Antibody mutations at the surface of a protein adenylyltransferase

This site on a protein adenylyltransferase mixes exposed hydrophobic side chains with acidic and basic ones. A binder has to cover the greasy surface without stripping water from charges that it cannot pair. Here the binder is an antibody Fv, and each mutant is built on and compared with the best design so far, called the incumbent. All structures and outcomes are computed, not measured, so real binding may differ.

Target: MRRDAALKILREHKQELEGRYGVTRLGIFGSVARDEAAEDSDVDVVVEMAPDLFGRASLKEELETILGAKVDLVRYWRRMNHYLKRRIDMEAHYV

Starting Fv: VH: EVKLEESGGGLVQPGRSMKLSCVASGFISSDSAVNWVRQSPEKGLEWIAQIYKEGPDIETYYSDSVKGRFTISRDDSKSSVYLQMKNLRSEDMGIYYCTWLQGLKENWGQGTSVTVSS VL: DVVMTQTPLSLPVSLGDQASISCRSSQSLLSKARINLFHWYLQKPGQSPKLLIHRLSNRASGVPDRFSGSGSGTDFTLKISRVEAEDLGVYFCSQELNGLITFGGGTKLELK

Here is the predicted structure of the unmutated complex.
């Protein structure tokens, strides 16, 4: 999936996802965000949201539906893995 | 259809250590949330710890009653989650369940019994 | 920690009765998304607990529609419109505010 295509889809659904799941930021990172992904690559999605175990599972399923691809959903938070946090801080494209 | 089996329980003296295992079988995704929950007649159900993995991120949470003494970990190559329990106390005794949330389906094992007695 | 208080401790019923179980939390369970982070579990005799309802009112897979959850903030109710024999057991409420989970003390649903 191309970066601009993924960002367009996320932007079109952002308000609905914010209302339904309490997402305060929504973006992509990883190979799609670097525009280096193969057509069938997973999409790395980053969100800011409060802990919500079942809501996060539902959000992942909805994102997979709207993007038409497997999604690795990561919650951005203060105590997350430092190397992953640095990657996201450097690479993420938010909508 | 996910089946869970806890093991590693038994009798242990106060101050000693014990390691519990939870092995999953059936259709398993590495993107999952796994909890340890214990049950005793005195305290009922008590959540102990959680390990959550989605993509490259791993999150862990601990109840205040075990923080600093217990460590939750996972080995995806063995479809296993572990609970390392150090400095065990009498209030730690009970039946320990693992729970495995995959999507919106949550499965519980049958539990493994931990008895802390001098 | 968030304390979850269930009432009653025991609820004797006849089959076909409506049953109502209450749970109160020591603080509001409403998330920023205005979603109650509140769940119900059922433990049948001789079995492990199983998820019944998540996030206030969402029935888990295979849970019949005679089960309904309601409430908001600090006061929550589980209703069973027509009790069947398979519904007997101990009901636990739980919460996951800020990623920390606590359970209520349980309510035993049993035959009169």
């Amino acid at each position: 999936m191309r970066r601009d295509a993924a960002l367009k889809i996320l932007r079109e659904h952002k308000q609905e996802l914010e209302g339904r799941y309490g997402v305060t930021r929504l973006g992509i990172f990883g190979s799609v965000a670097r525009d280096e992904a193969a057509e069938d690559s997973d999409v790395d999605v980053v969100v800011e949201m409060a802990p919500d175990l079942f809501g996060r599972a539902s959000l992942k399923e909805e994102l997979e539906t709207i993007l038409g691809a497997k999604v690795d959903l990561v919650r951005y938070w203060r105590r997350m893995n430092h190397y992953l946090k640095r990657r996201i801080d450097m690479e993420a494209h938010y909508v | 259809e996910v089946k869970l089996e806890e093991s590693g329980g038994g009798l242990v003296q106060p101050g000693r250590s014990m390691k519990l295992s939870c092995v999953a079988s059936g259709f398993i995704s590495s993107d999952s949330a796994v909890n340890w929950v214990r049950q005793s007649p005195e305290k009922g159900l008590e959540w102990i710890a959680q390990i959550y993995k989605e993509g490259p991120d791993i999150e862990t949470y601990y109840s205040d009653s075990v923080k600093g003494r217990f460590t939750i970990s996972r080995d995806d190559s063995k479809s296993s989650v572990y609970l390392q329990m150090k400095n065990l106390r009498s209030e730690d005794m009970g039946i320990y369940y693992c729970t495995w949330l995959q999507g919106l389906k949550e499965n519980w094992g049958q539990g493994t019994s931990v008895t802390v007695s001098s | 920690d968030v304390v979850m208080t269930q009432t009653p401790l025991s609820l004797p019923v006849s089959l076909g009765d409506q049953a109502s179980i209450s749970c109160r939390s020591s603080q509001s369970l409403l998330s920023k998304a205005r979603i109650n982070l509140f769940h119900w579990y059922l433990q049948k005799p001789g079995q492990s607990p199983k998820l019944l309802i998540h996030r206030l009112s969402n029935r888990a897979s295979g849970v019949p529609d005679r089960f309904s959850g309601s409430g908001s903030g600090t006061d929550f109710t589980l209703k069973i419109s027509r009790v069947e024999a398979e519904d007997l057991g101990v009901y636990f409420c739980s919460q996951e505010l800020n990623g920390l989970i606590t359970f209520g003390g349980g309510t035993k649903l049993e035959l009169k």

Numbering is sequential along each chain. Antibody residues are marked HC (heavy chain) or LC (light chain), and unmarked residues belong to the target.

1. Tyrosine goes in place of HC Gly103, which grazes Ala57 and Glu61, and methionine in place of LC Glu96, which lies against Leu53 and hydrogen-bonds to its backbone, close to the like-charged Asp52. The mutant is predicted to bind worse. The pose shifts, the tyrosine finds no lasting partner and the methionine only brushes Pro51. Losing the hydrogen bond may outweigh any relief from repulsion.

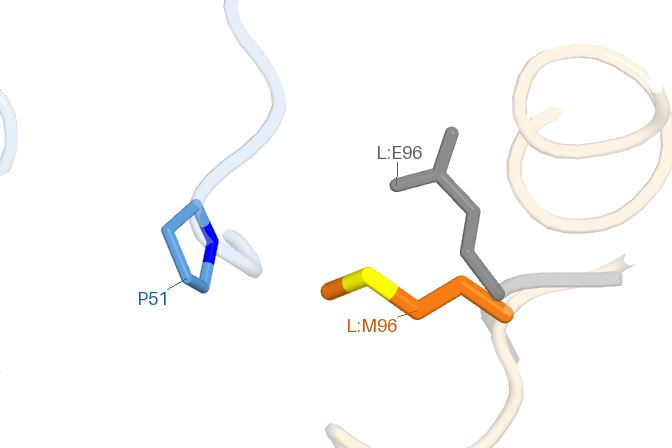
Methionine (orange) in place of LC Glu96 (gray, overlaid on the new pose), near the target's Pro51 (blue). These views use one predicted model apiece and draw its polar contacts as dashes; some don't hold up in repeat predictions, and the text doesn't count them.

2. This mutant has valine in place of HC-facing neighbours' partner-free LC His54, which rests on Phe54, and glutamine in place of LC Glu96, the partner of the Leu53 backbone. The modelled interaction gets weaker. Valine still meets Phe54, but glutamine bonds to the backbone of Pro51 instead, suggesting that an amide does not reproduce the carboxylate's role.

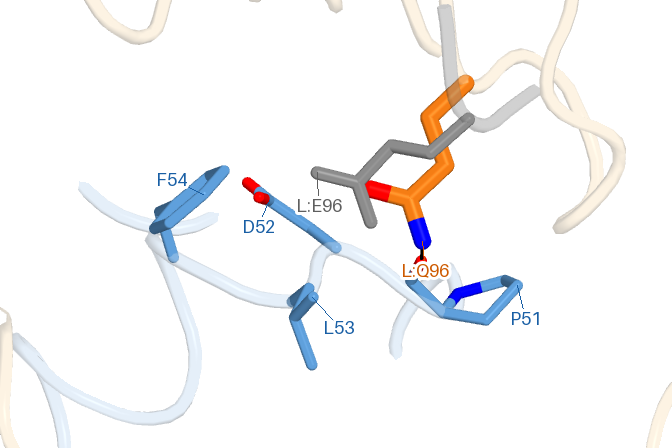
Glutamine in place of LC Glu96, with Pro51, Asp52, Leu53 and Phe54.

3. Glutamate in place of HC Asp31, which forms a salt bridge with Lys60 near Asp72, accompanies leucine in place of HC Asp57, which touches Leu84. The calculation disfavors the pair. Glutamate keeps both charged neighbours and leucine adds Val74, so the contacts offer no clear explanation.

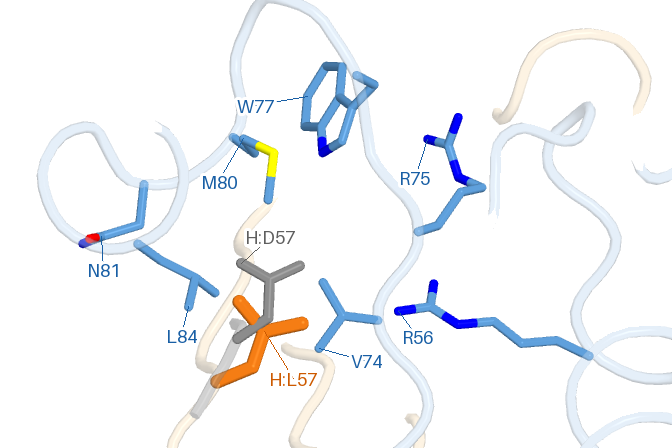
Leucine in place of HC Asp57, with Val74, Trp77 and Leu84.

4. Next come valine in place of HC Leu101, which covers Leu53 and Phe54, and asparagine in place of LC Glu96, bonded to the Leu53 backbone. Predicted binding is worse. No reliable pose emerges, so it is only a guess that the shorter side chains fail to reach their partners.

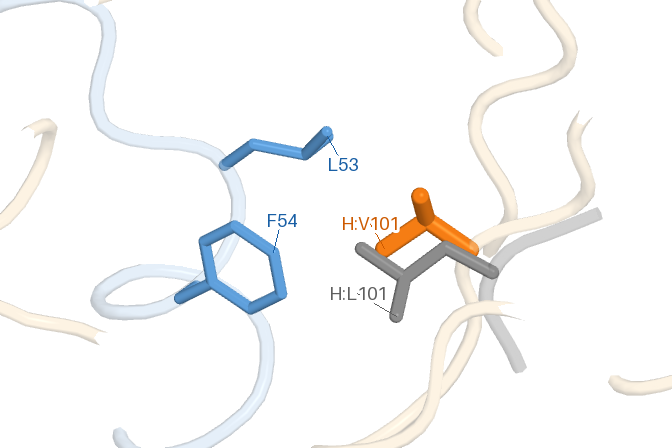
Valine in place of HC Leu101, overlaid on the incumbent's pose beside Leu53 and Phe54.

5. Asparagine stands in place of HC Asp57, next to Leu84, and glutamine in place of HC Leu104, which contacts Phe54 and Ala57. The modelled interaction is about as strong as before, and the incumbent stays. Asparagine touches Val74 and Leu84, while glutamine hydrogen-bonds to Ser58, perhaps making up for lost hydrophobic contact.

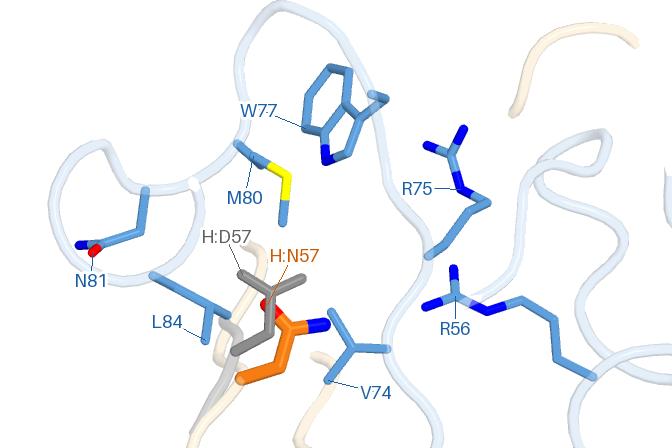
Asparagine in place of HC Asp57, with Val74, Asn81 and Leu84.

6. The mutations are tyrosine in place of HC Glu59, which pairs with Arg56 and Arg75 and lies against Trp77, and arginine in place of LC Glu96, beside Asp52 and Leu53. This mutant is predicted to bind worse. Its placement is uncertain. Arginine could in principle attract Asp52, but removing both carboxylates probably costs more.

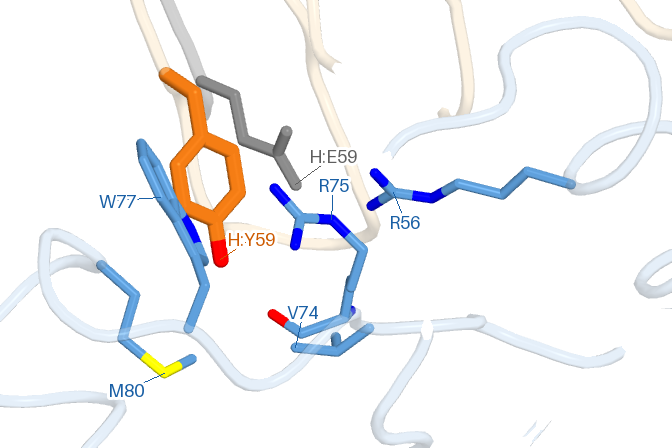
Tyrosine in place of HC Glu59, overlaid on the incumbent's pose near Arg56, Arg75 and Trp77.

7. Tyrosine in place of the arginine-binding HC Glu59 now comes with tyrosine in place of LC Leu37, which touches Asp52. The modelled interaction gets much weaker. Again there is no trustworthy pose. Lost salt bridges are a plausible cause, and a rigid ring may also fit poorly beside Asp52.

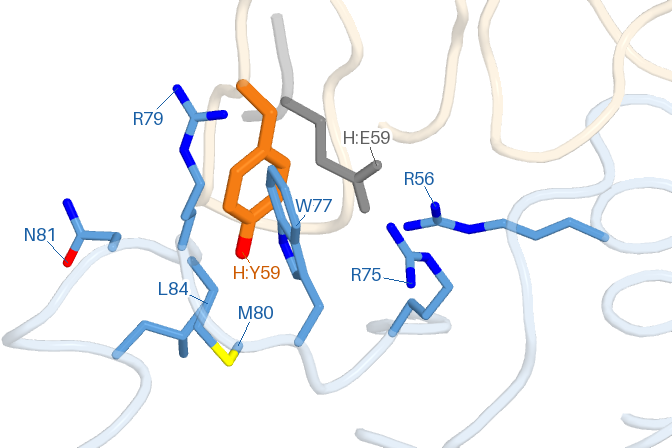
Tyrosine in place of HC Glu59, overlaid on the incumbent's pose with Arg56, Arg75, Trp77 and Met80.

8. Aspartate goes in place of both HC Glu54, which pairs with Arg56 and Lys60 and touches Leu73, and HC Glu59, which pairs with Arg56 and Arg75. The mutant is disfavored by the calculation, and its contacts cannot be assigned with confidence. Since charge is unchanged, reach or geometry likely matters at one or both positions.

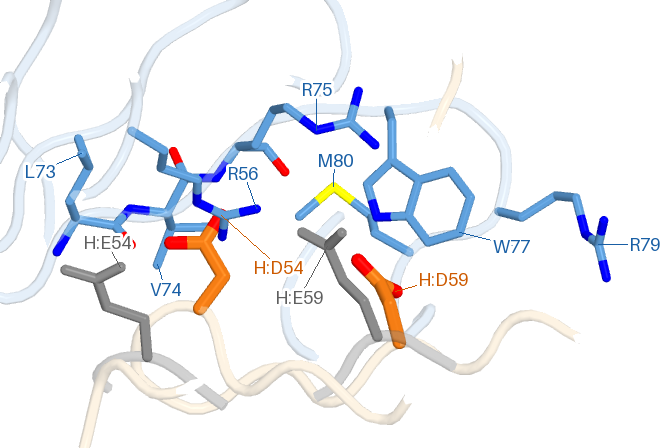
Aspartates in place of HC Glu54 and HC Glu59, overlaid on the incumbent's pose near Arg56, Leu73 and Arg75.

9. Histidine in place of HC Gly55, which skims Asp72, joins isoleucine in place of HC Leu104, on Phe54 and Ala57. Binding is expected to be worse. Histidine makes no stable contact, and isoleucine exchanges Phe54 for Ser58. HC Glu106 now reaches Phe54, but LC Glu96 loses its bond to the Leu53 backbone, so part of the cost may be indirect.

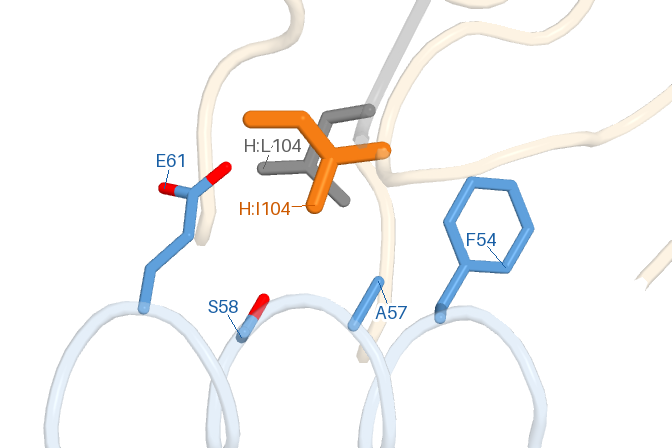
Isoleucine in place of HC Leu104, with Phe54, Ala57, Ser58 and Glu61.

10. This mutant carries methionine in place of HC Asn35 and tyrosine in place of HC Gln50, two residues that scarcely reach Leu53. It is predicted to bind better and becomes the incumbent. Tyrosine settles against Leu53 as HC Ala33 eases away, while methionine has no consistent target contact. HC Asp57 gains contact with Met80 and a hydrogen bond to Trp77. Either mutation could underlie the gain.

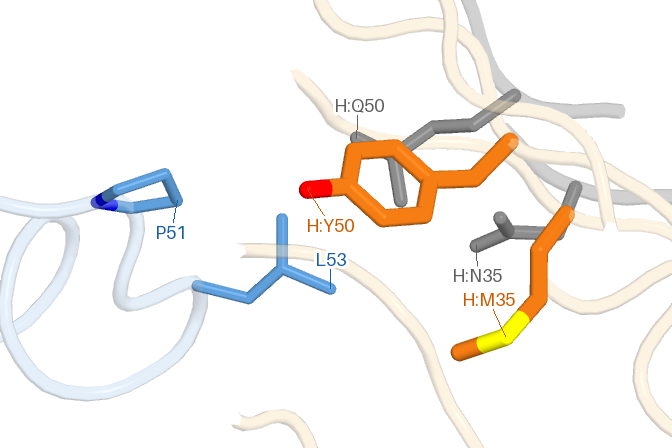
Tyrosine in place of HC Gln50 and methionine in place of HC Asn35, with Pro51 and Leu53.

11. Valine goes in place of HC Ala33, now at the fringe of Leu53, and tyrosine in place of LC Glu96, which touches Asp52 and bonds to the Leu53 backbone. The calculation strongly disfavors the result. Both new residues contact Leu53, and tyrosine also meets Phe54, but the backbone bond disappears, as does the bond from HC Asp57 to Trp77. Extra hydrophobic contact apparently cannot replace them.

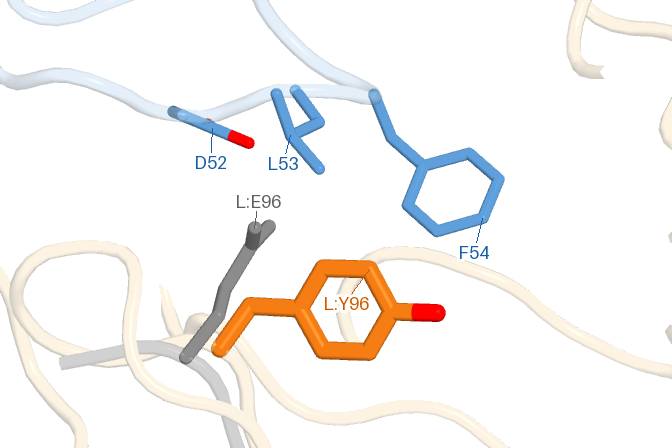
Tyrosine in place of LC Glu96, with Asp52, Leu53 and Phe54.

12. Leucine in place of HC Gly103, marginally touching Ala57 and Glu61, is combined with alanine in place of HC Leu104, which spans Phe54, Ala57 and Ser58. The modelled interaction weakens. Both new side chains make only glancing contacts, and alanine is probably too small to cover this stretch of helix.

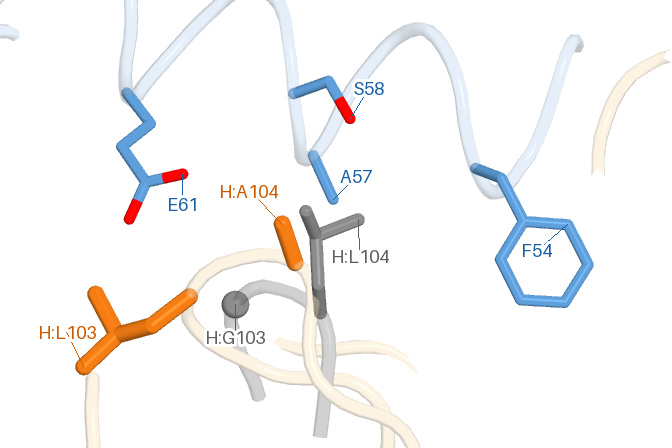
Alanine in place of HC Leu104 and leucine in place of HC Gly103, with Phe54, Ala57, Ser58 and Glu61.

13. Glutamine returns in place of HC Tyr50, which rests on Leu53, and isoleucine goes in place of LC Leu37, against Asp52. Predicted binding is far better, making this the incumbent, with HC Met35 retained. Glutamine contacts Leu53 and isoleucine contacts Asp52, as their predecessors do, which leaves the large gain unexplained. The tyrosine is evidently dispensable in this setting.

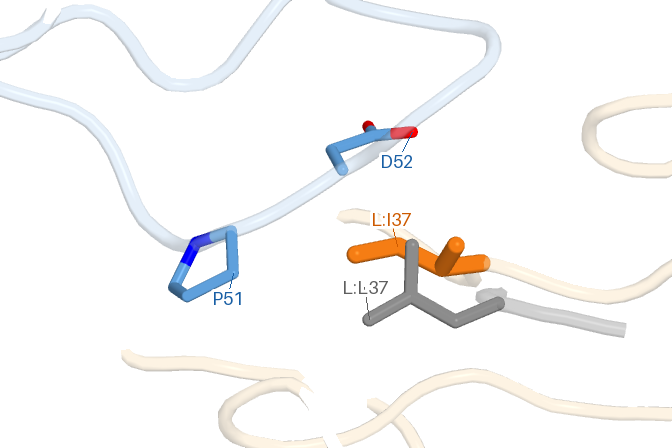
Isoleucine in place of LC Leu37, with Pro51 and Asp52.

14. Glutamate stands in place of HC Tyr52, which lies along Arg56, and glutamine in place of LC Ile35, which contacts Arg20 and Tyr21. The modelled interaction becomes far weaker. Glutamate meets Leu53 instead of Arg56, and glutamine only grazes Tyr21 and Asp52. Salt bridges from HC Glu59 to Arg56 and HC Asp31 to Lys60 vanish, along with the Trp77 hydrogen bond. The aromatic ring may help organize this polar network.

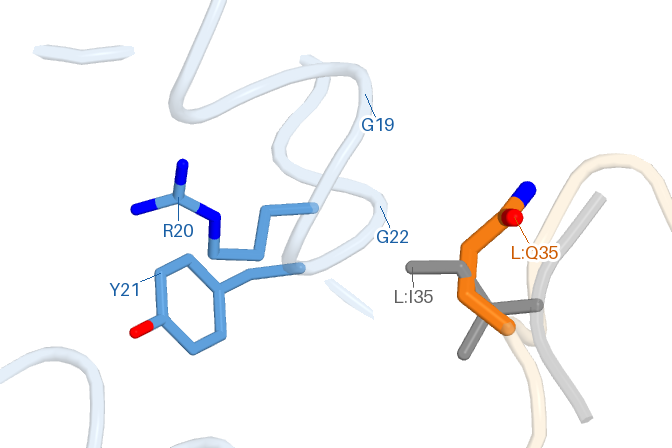
Glutamine in place of LC Ile35, with Gly19, Arg20, Tyr21 and Gly22.

15. Glutamine in place of HC Tyr52, the neighbour of Arg56, comes with isoleucine in place of HC Leu101, on Leu53 and Phe54. The mutant is predicted to bind far worse. Isoleucine keeps both contacts, whereas glutamine just brushes Pro51. Other salt bridges form, but the same polar links break as in the previous mutant, pointing to the missing tyrosine without isolating it.

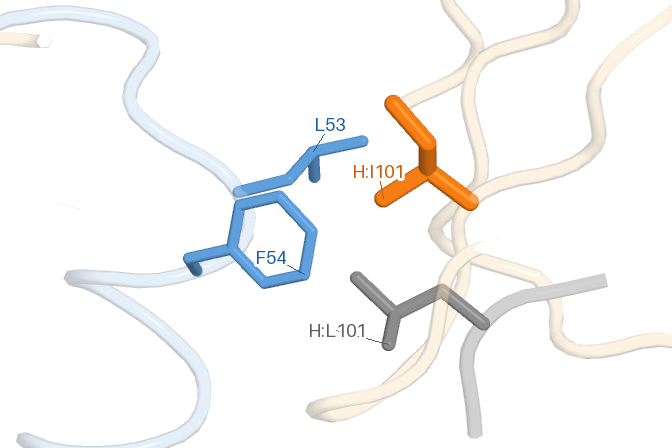
Isoleucine in place of HC Leu101, with Leu53 and Phe54.

16. Serine goes in place of HC Glu54, which in the incumbent touches Leu73 and Val74 near the like-charged Asp72, and arginine in place of LC Ile37, against Asp52. The calculation favors this mutant, and it becomes the incumbent. Serine hydrogen-bonds to the Leu73 backbone, and arginine forms a salt bridge with Asp52. LC Arg55 turns from Asp52 and Arg20 to Ser58, while HC Asp31 loses its bridge to Lys60. Better charge matching at either mutated position may explain the gain.

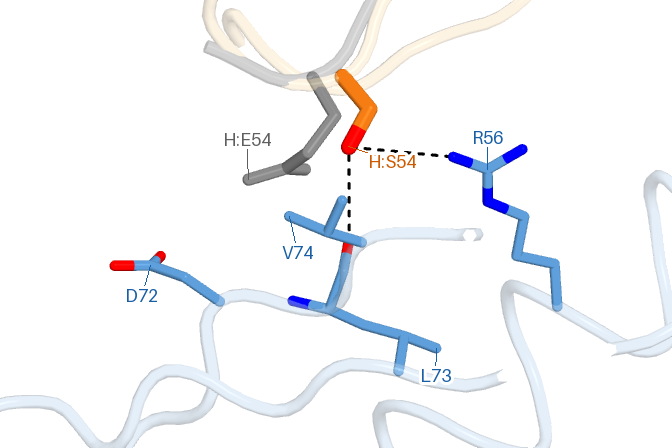
Serine in place of HC Glu54, with Arg56, Asp72, Leu73 and Val74.

This last incumbent is the best design overall and is predicted to bind far better than the start. It has methionine in place of HC Asn35, serine in place of HC Glu54 and arginine in place of LC Leu37.

Final Fv: VH: EVKLEESGGGLVQPGRSMKLSCVASGFISSDSAVMWVRQSPEKGLEWIAQIYKSGPDIETYYSDSVKGRFTISRDDSKSSVYLQMKNLRSEDMGIYYCTWLQGLKENWGQGTSVTVSS VL: DVVMTQTPLSLPVSLGDQASISCRSSQSLLSKARINRFHWYLQKPGQSPKLLIHRLSNRASGVPDRFSGSGSGTDFTLKISRVEAEDLGVYFCSQELNGLITFGGGTKLELK

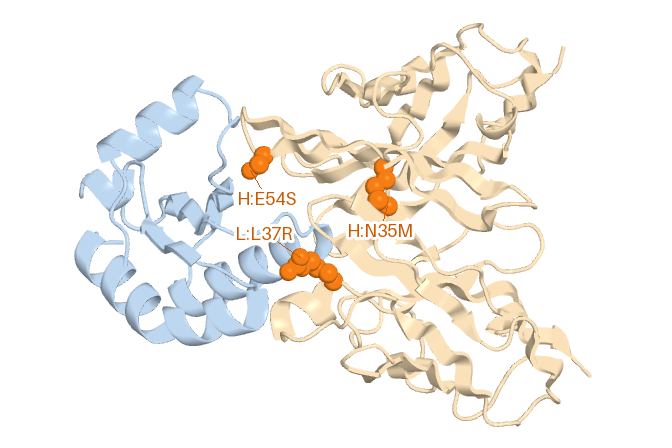
The final complex, with the target pale blue, the antibody pale orange and side chains that differ from the start as orange spheres.

The predictions favor a binder that encloses Leu53 and Phe54. In the confidently modelled final interface, HC Met35, HC Gln50, HC Tyr52 and HC Leu101 surround Leu53, while HC Leu101, HC Leu104, LC His39, LC Leu51 and LC His54 supply aliphatic and ring surfaces for Phe54.

Around this core, they favor well-placed polar groups: glutamate at HC 59 for Arg56 and Arg75, tyrosine at HC 52 alongside Arg56, aspartate at HC 57 for Trp77, and glutamate at LC 96 for the Leu53 backbone, despite nearby Asp52. Arginine at LC 37, facing Asp52, is favored together with a small, neutral hydrogen-bonding residue at HC 54.

The calculations argue against replacing LC Glu96 or HC Tyr52, shortening or removing the acidic side chain at HC 59, and trimming the HC 101 and HC 104 leucines. Because the mutations come in pairs, each preference is an inference, firmest where different mutants agree.